# Nanobody substitutions against merozoite surface protein 1

Target, merozoite surface protein 1: MSKASQQAAIRSQISAAQSKKEEYFKKAREVKKIYEELRTIKGEFVKQKNSLESNKNEHDDSWTGNLHSTKFVTPAEDLIENFDASIKAMNENIDKLLNKINEYENKAMEQDGVIGQLGILLNNISGWIEGLVN

Starting nanobody, numbered sequentially along the chain: QVQLVESGGGLVQPRGSLRLSCAASGFRLSKISMSWYRQAPGKEREMVSTINKDGDKTNYSDSVKGRFTISRDNAKNTVYLHMNSLKPEDTAVYYCNAGFIGLLPWGQGTQVTVSS

A model of the two together, with the target as the first chain:
């Protein structure tokens, strides 16, 4: 392979690595949309839970004079527990989405290493050619 | 509620130094890479530095390399940008965010002004 052909091949590989970097960032942005939707849904669940807790606390003062009421789970406490379970599951899924975004971002940034190595190789071949002429 | 608060900006003379802070609430910064960005008037927001979640890998834009240092304190849920040898072209509002694509709601930023 001629030196000019080697340079052209390396430049093509650099262009391919730049395209691959952009593809990984596109994938990260696709996962980000899902993450943002889930974060919004979680926020609504937290708001509903907080509103329910405020209402329960206002009515719990009227109930605390009955010692046996501490042995029974009220419907509000059951619902709060369901909100907590759902929020916990959403947090676990949010963590998975963030890990996936990080994975794609790392793969995108690894292309910068590939591009840098190819650039060094290209410069070495260019310098060798220049050295032979001069 | 997830919130990022940048602070530490101000007016500084050329060749001066500043330390910016980015404090988070409602989110553990230790789980993801953090980045500093800046936006000069009439320009797009640009990334100036990144640090991975463990703090052992950092990257800098060419315009700040050698002058700025990013660090993190995961126990304080805070990221820092130590800015040395400041130039008038460093004048901008500085923001932090998670990841390379901005995963959290943006804060108000902190203004850095380097007098000419």
């Amino acid at each position: 392979m001629s030196k000019a052909s080697q340079q052209a091949a390396i430049r093509s590989q650099i262009s391919a690595a730049q395209s691959k970097k952009e593809e990984y960032f596109k994938k990260a942005r696709e996962v980000k949309k899902i993450y943002e939707e889930l974060r919004t849904i979680k926020g609504e669940f937290v708001k509903q839970k907080n509103s329910l807790e405020s209402n329960k606390n206002e009515h719990d003062d009227s109930w605390t004079g009955n010692l046996h009421s501490t042995k029974f789970v009220t419907p509000a406490e059951d619902l709060i527990e369901n909100f907590d379970a759902s929020i916990k599951a959403m947090n676990e899924n949010i963590d998975k989405l963030l890990n996936k975004i990080n994975e794609y971002e790392n793969k995108a940034m690894e292309q910068d290493g590939v591009i840098g190595q190819l650039g060094i190789l290209l410069n070495n071949i260019s310098g060798w050619i220049e050295g032979l002429v001069n | 509620q997830v919130q990022l608060v940048e602070s530490g900006g101000g007016l500084v003379q050329p060749r001066g130094s500043l330390r910016l802070s980015c404090a988070a609430s409602g989110f553990r910064l230790s789980k993801i890479s953090m980045s500093w960005y800046r936006q000069a008037p009439g320009k797009e927001r640009e990334m100036v530095s990144t640090i991975n979640k463990d703090g052992d890998k950092t990257n800098y834009s060419d315009s700040v390399k050698g002058r700025f240092t990013i660090s993190r304190d995961n126990a304080k849920n805070t990221v820092y940008l130590h800015m040395n040898s400041l130039k008038p072209e460093d004048t901008a509002v500085y923001y932090c965010n998670a990841g390379f694509i901005g995963l959290l709601p943006w804060g108000q930023g902190t203004q850095v002004t380097v007098s000419s």

All structures and binding effects described here were predicted by computation, and none were measured.

## Candidate 1: Ile101 to Met

Changing the binder's Ile101 to Met appeared to impair predicted binding. This CDR3 substitution replaced a branched side chain with a more flexible one. Neither design had a reliable placement on the target, so contacts could not explain the difference. The starting nanobody remained the current lead.

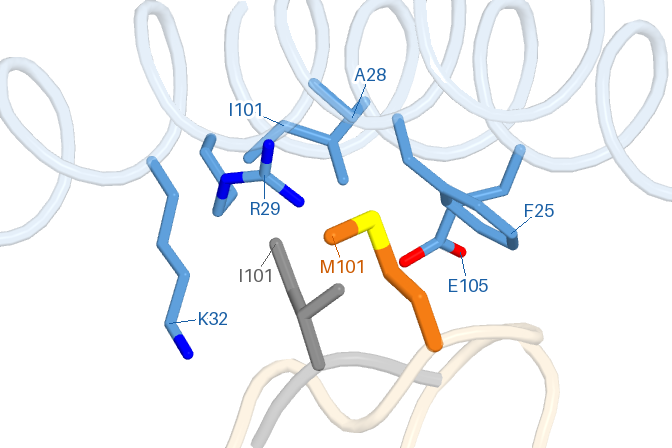
Ile101 to Met near target Phe25, Lys32 and Glu105, with the old side chain gray, the new one orange and target residues blue. These views use one predicted model apiece and draw its polar contacts as dashes; the text follows the consensus of the predictions, so the two can differ.

## Candidate 2: Ile32 to Arg and Leu103 to Phe

The variant with Ile32 to Arg and Leu103 to Phe was predicted to bind worse. It added a positive charge to CDR1 and an aromatic ring to CDR3. Its placement was also uncertain, leaving no contacts to interpret, and it was dropped.

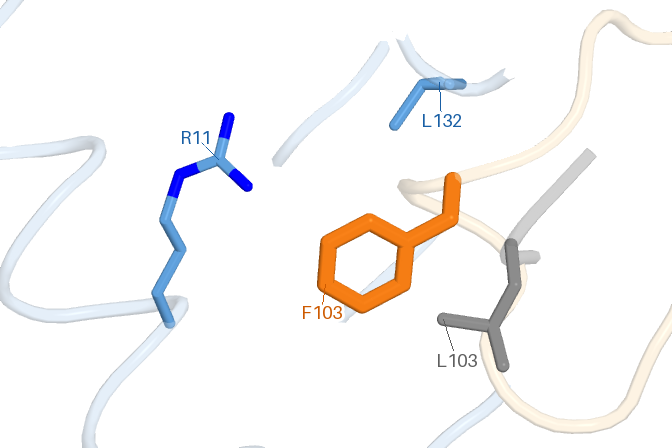
Leu103 to Phe near target Arg11 and Leu132, with the old binder laid onto the new pose.

## Candidate 3: Ser33 to Asp

With Ser33 changed to Asp, predicted binding was diminished. A small CDR1 hydroxyl became a negative charge, but there was no dependable complex to show why that hurt. Ser33 stayed.

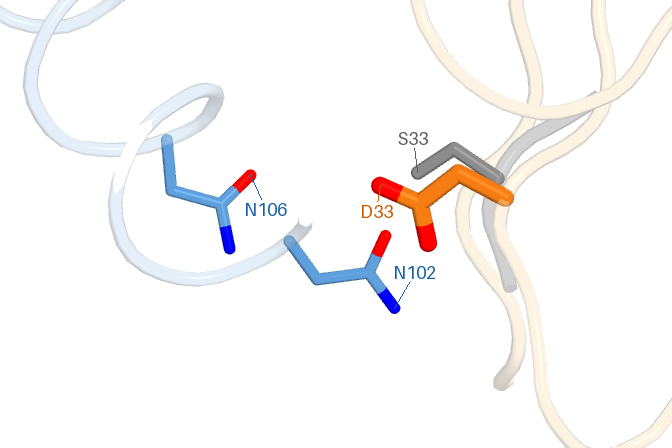
Ser33 to Asp near target Asn102 and Asn106.

## Candidate 4: Ile32 to Leu and Leu103 to Ile

Ile32 to Leu with Leu103 to Ile appeared to improve predicted binding. The nanobody now settled on a helical face of the target, with Leu32 against target Leu98, and Ile103 against target Tyr35 and Ile101. Both substitutions kept size and hydrophobicity while moving the side chain's branch point, suggesting that shape mattered on this nonpolar patch. The pair became the current lead, though this comparison could not divide the credit.

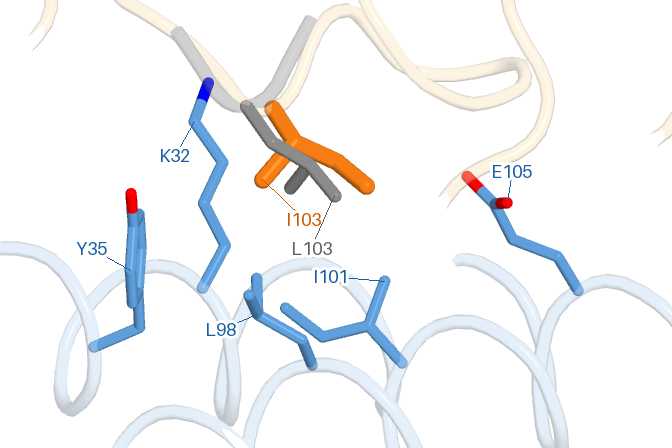
Leu103 to Ile near target Tyr35, Leu98 and Ile101.

## Candidate 5: Gly102 to Ala and Ile103 to Asn

The variant with Gly102 to Ala and Ile103 to Asn was predicted to bind far worse. In the current lead, the Gly102 backbone hydrogen-bonded to target Lys32, while Ile103 lay against target Tyr35 and Ile101. The variant had no reliable placement. Ala may have restricted the CDR3 backbone, or polar Asn may have suited the hydrophobic patch poorly. Neither was kept.

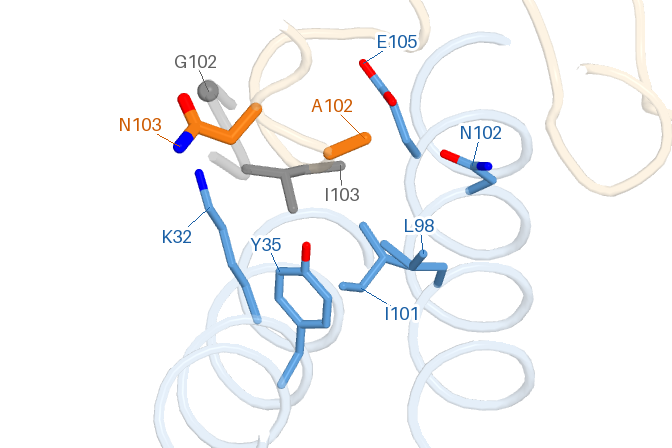
Gly102 to Ala and Ile103 to Asn near target Lys32, Tyr35 and Ile101.

## Candidate 6: Pro105 to Ile

With Pro105 changed to Ile, predicted binding was greatly diminished. The proline, at the end of CDR3, had rested against target Arg39, and without it the complex became uncertain. Its ring may have helped hold the loop in shape, which Ile could not do. Pro105 was retained.

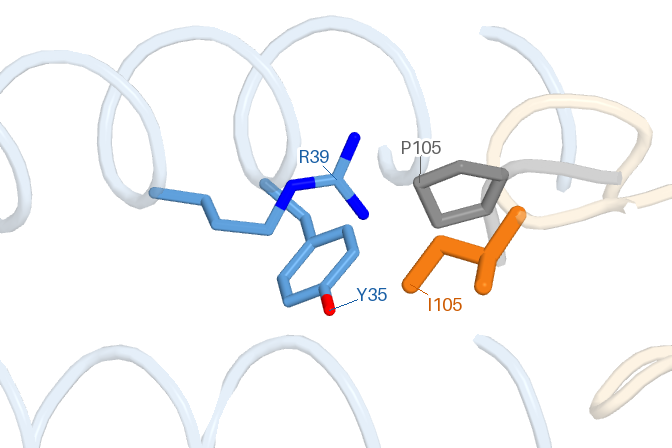
Pro105 to Ile near target Tyr35 and Arg39, with the variant laid onto the earlier pose.

## Candidate 7: Leu32 to Ile

Returning Leu32 to Ile appeared to improve predicted binding. The side chain shifted from target Leu98 to target Ile101 and Asn102. The binder's Lys31 also gained a backbone hydrogen bond to target Asn102, and Ile103 gained contact with target Lys32, suggesting that both loops sat more snugly.

This became the current lead. It differed from the start only by Leu103 to Ile, so that substitution was enough to give a well-defined predicted complex.

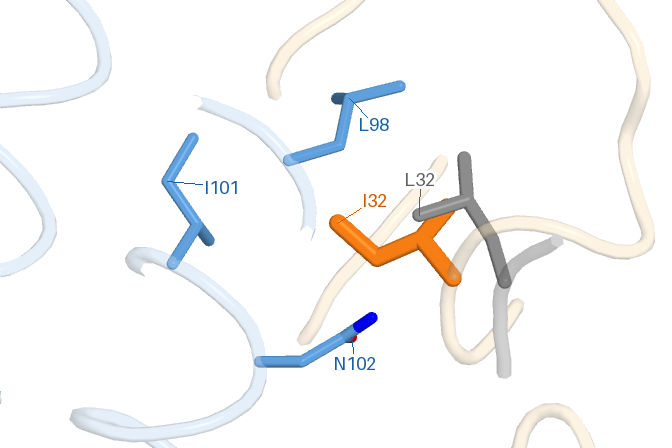
Leu32 to Ile near target Leu98, Ile101 and Asn102.

## Candidate 8: Ile101 to Val and Ile103 to Leu

The variant with Ile101 to Val and Ile103 to Leu was predicted to bind far worse. The binder's Ile101 had nestled among target Phe25, Ala28, Arg29 and Lys32, with a backbone hydrogen bond to Glu105. Ile103 had touched target Lys32, Tyr35 and Ile101, with a backbone hydrogen bond to Arg39.

The variant had no dependable placement and was dropped. Val may have underfilled its site, but restoring Leu103 could have been enough, since the starting design was similarly unsettled.

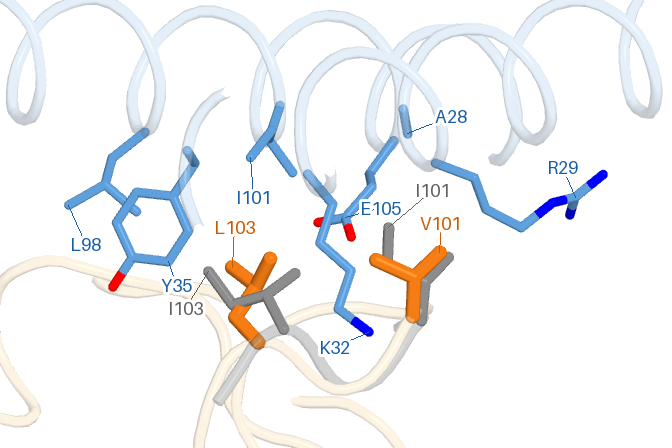
Ile101 to Val and Ile103 to Leu near target Ala28, Lys32, Tyr35 and Ile101.

## Candidate 9: Ser33 to Tyr

With Ser33 changed to Tyr, predicted binding was greatly diminished. Ser33 had only grazed target Asn102 and Glu105, yet the variant could not be placed reliably. The much larger ring may have lacked room among the binder's side chains as they then stood. The current lead was unchanged.

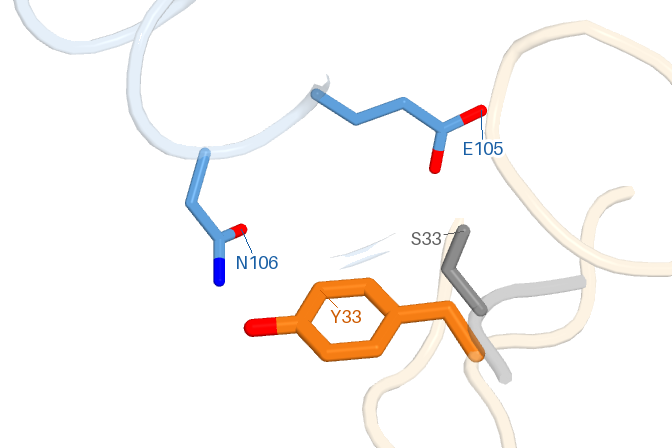
Ser33 to Tyr near target Glu105 and Asn106.

## Candidate 10: Phe100 to Trp

Phe100 to Trp appeared to improve predicted binding. Both CDR3 rings lay against target Phe25, Glu105 and Met109, with the same backbone hydrogen bond to Glu105. The contacts therefore did not explain the gain, although the indole may have covered the nonpolar surface more fully. Trp100 entered the current lead.

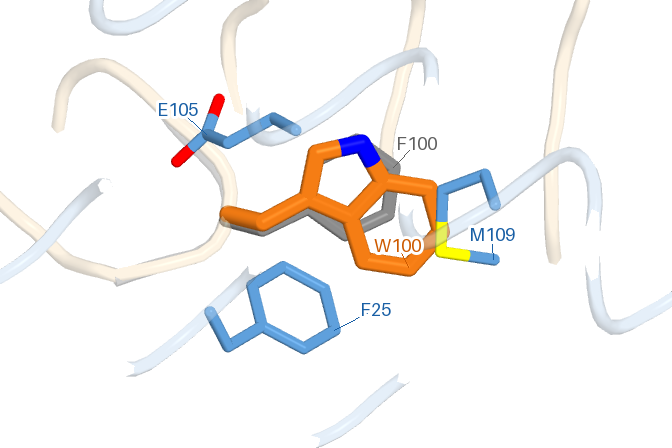
Phe100 to Trp near target Phe25, Glu105 and Met109.

## Candidate 11: Ile32 to Met and Ile103 to Asp

The variant with Ile32 to Met and Ile103 to Asp was predicted to bind far worse. Both isoleucines had leaned on target Ile101, and the complex became uncertain without them. Burying a carboxylate there would probably be costly, though flexible Met may also have fitted poorly. Both isoleucines stayed.

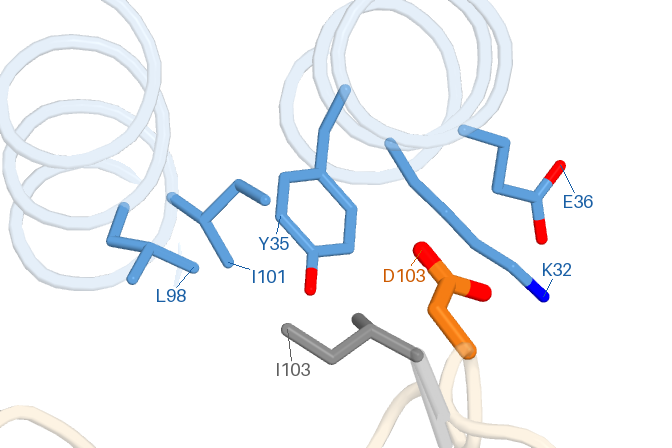
Ile103 to Asp near target Tyr35, Glu36 and Ile101, with the variant laid onto the earlier pose.

## Candidate 12: Ile101 to Leu

With the binder's Ile101 changed to Leu, predicted binding was greatly diminished. The close fit among target Phe25, Ala28, Arg29 and Lys32 gave way to an unreliable placement. Because Leu matches Ile in size and hydrophobicity, the site probably depended on branching next to the backbone. Ile101 was kept.

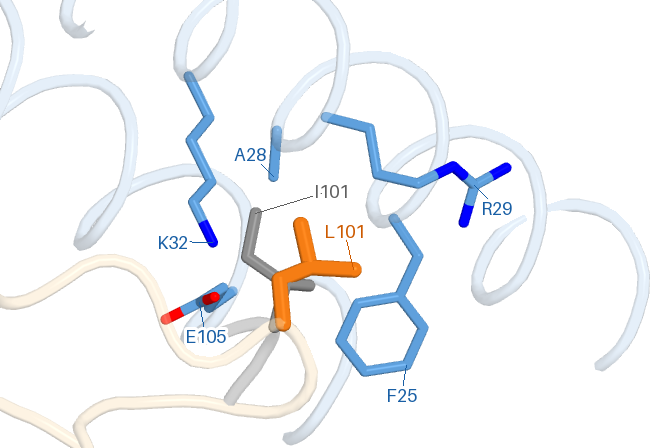
Ile101 to Leu near target Phe25, Ala28, Arg29 and Lys32.

## Candidate 13: Lys53 to Leu and Gly102 to Gln

Lys53 to Leu with Gly102 to Gln appeared to impair predicted binding severely. Lys53, in CDR2, had only brushed target Asn99 and Asn102, whereas Gly102 had made the backbone hydrogen bond to target Lys32. No dependable complex remained, and the pair was dropped. As in candidate 5, a side chain at 102 may have disturbed the loop, but that position was never changed alone.

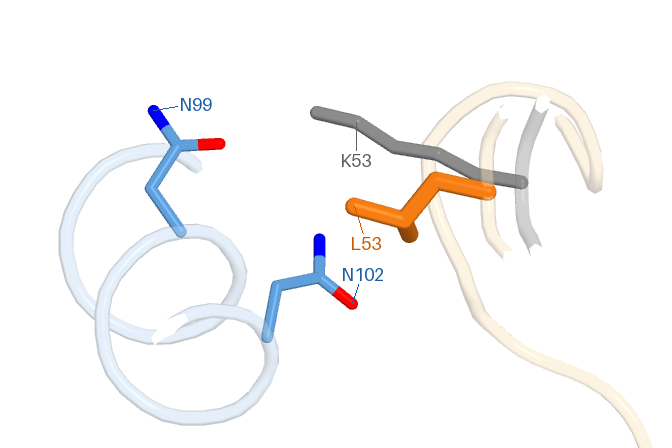
Lys53 to Leu near target Asn99 and Asn102, with the variant laid onto the earlier pose.

## Candidate 14: Ser33 to Tyr and Trp100 to Leu

The variant with Ser33 to Tyr and Trp100 to Leu was predicted to bind better. Where Ser had made only glancing contact, Tyr33 lay along target Glu105, Asn106 and Met109 and hydrogen-bonded to Asn106. Leu100 kept the contacts of Trp with target Phe25, Glu105 and Met109, including the backbone hydrogen bond.

The gain came despite losses elsewhere. Lys31 lost its contact with target Leu98 and its backbone hydrogen bond to Asn102, and Ile103 lost its backbone hydrogen bond to target Arg39.

Tyr33 had fared badly alongside Phe100 in candidate 9. Positions 33 and 100 both reached target Glu105 and Met109 here, so the smaller Leu may have made room for the tyrosine. Leu100 was not tested alone, and the pair was carried forward as the current lead.

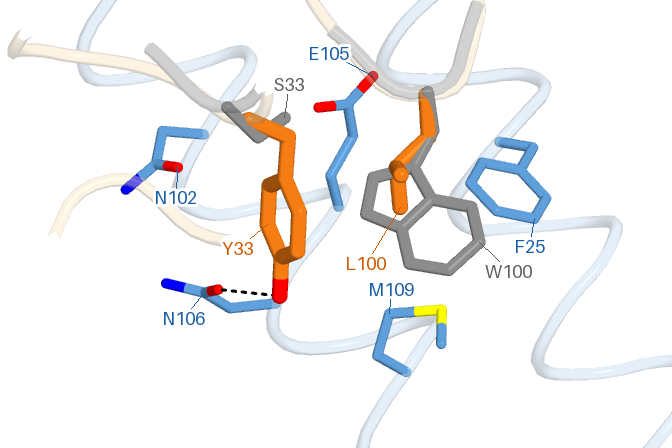
Ser33 to Tyr and Trp100 to Leu near target Phe25, Glu105, Asn106 and Met109.

## Candidate 15: Ile32 to Leu and Gly99 to Lys

With Ile32 changed to Leu and Gly99 to Lys, predicted binding was greatly diminished. The nanobody adopted a different pose, with residue 32 leaving target Ile101 for Gln117, Ile120 and Leu121. Gly99, in CDR3, had skimmed target Glu105, but Lys found no lasting target contact despite carrying the opposite charge. Leu32 had been compatible with the original site in candidate 4, which made Lys99 the likelier cause. Neither was kept.

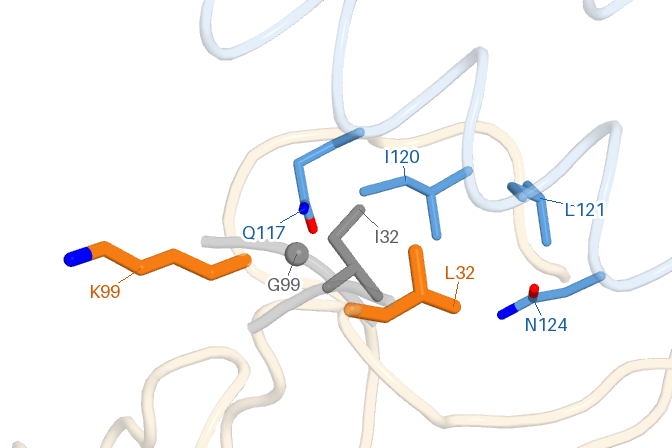
Ile32 to Leu and Gly99 to Lys, with target Gln117, Ile120, Leu121 and Asn124 drawn and the old binder laid onto the new pose.

## Candidate 16: Ile101 to Asp

Changing the binder's Ile101 to Asp appeared to impair predicted binding severely. The variant had no reliable placement, even with target Arg29 and Lys32 as possible charge partners. Ile had probably been using the nonpolar stems of those side chains, along with Phe25 and Ala28, which a carboxylate would suit poorly. The current lead stood.

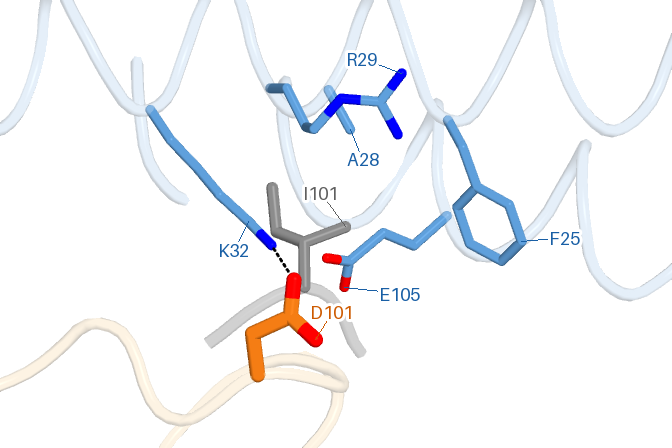
Ile101 to Asp near target Phe25, Ala28, Arg29 and Lys32.

## Candidate 17: Gly99 to Ala

The Gly99 to Ala variant was predicted to bind far worse. Its placement became uncertain, which the glycine's faint contact with target Glu105 did not explain. The loop may have needed a backbone conformation or tight spacing that only Gly allowed, consistent with the Lys99 result. Gly99 stayed.

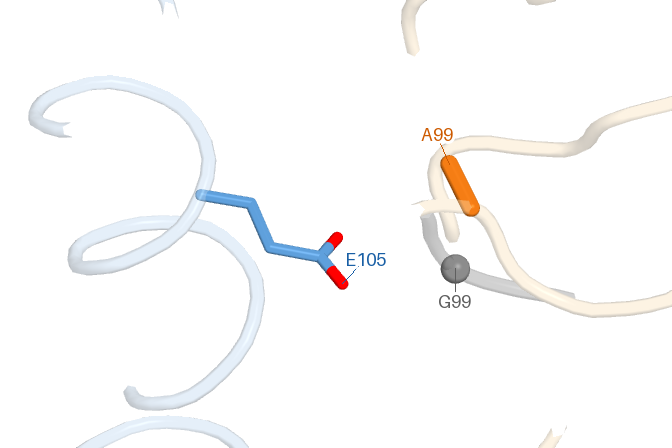
Gly99 to Ala near target Glu105, with the variant laid onto the earlier pose.

## Final design and target preferences

Candidate 14 was the best overall, carrying Ser33 to Tyr, Phe100 to Leu and Leu103 to Ile relative to the start. It was predicted to bind far better than the starting nanobody, with a confidently modelled interface.

Final sequence: QVQLVESGGGLVQPRGSLRLSCAASGFRLSKIYMSWYRQAPGKEREMVSTINKDGDKTNYSDSVKGRFTISRDNAKNTVYLHMNSLKPEDTAVYYCNAGLIGILPWGQGTQVTVSS

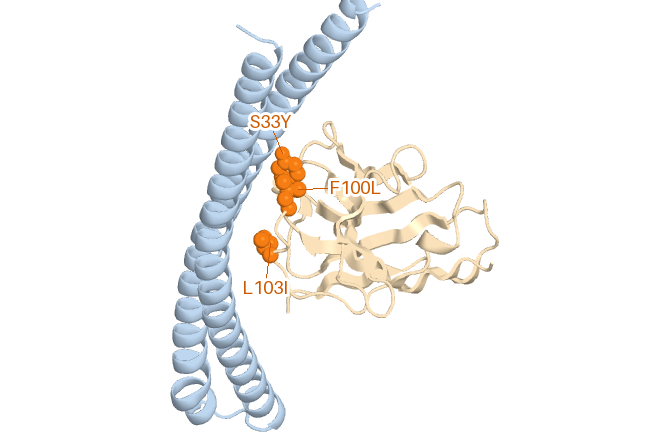
The final complex, with the target pale blue, the binder pale orange and side chains that differ from the start as orange spheres.

The predictions favored a hydrophobic CDR3 closely fitted to the target's helices. Binder position 101 called for Ile against target Phe25, Ala28, Arg29 and Lys32. Position 103 favored Ile against target Lys32 and Ile101, with Leu104 beside it on target Tyr35. Position 100 accepted Phe, Trp or Leu on target Phe25 and Met109. Backbone hydrogen bonds tied positions 100 and 101 to target Glu105, and Gly102 to target Lys32.

In CDR1, the predictions favored Ile32 against target Ile101, and Tyr33 reaching target Asn106 when paired with Leu100. The final interface also included Phe27 on target Leu98, a salt bridge from Lys31 to target Asp95, and framework Val2 on target Arg39, none of which was varied.

The predictions argued against replacing the binder's Ile101, even with Leu, and against combining Tyr33 with Phe100. They favored keeping Gly99 and Pro105, probably for loop shape. Side chains at 102 and polar residues at 103 also looked best avoided, although that evidence came only from paired substitutions.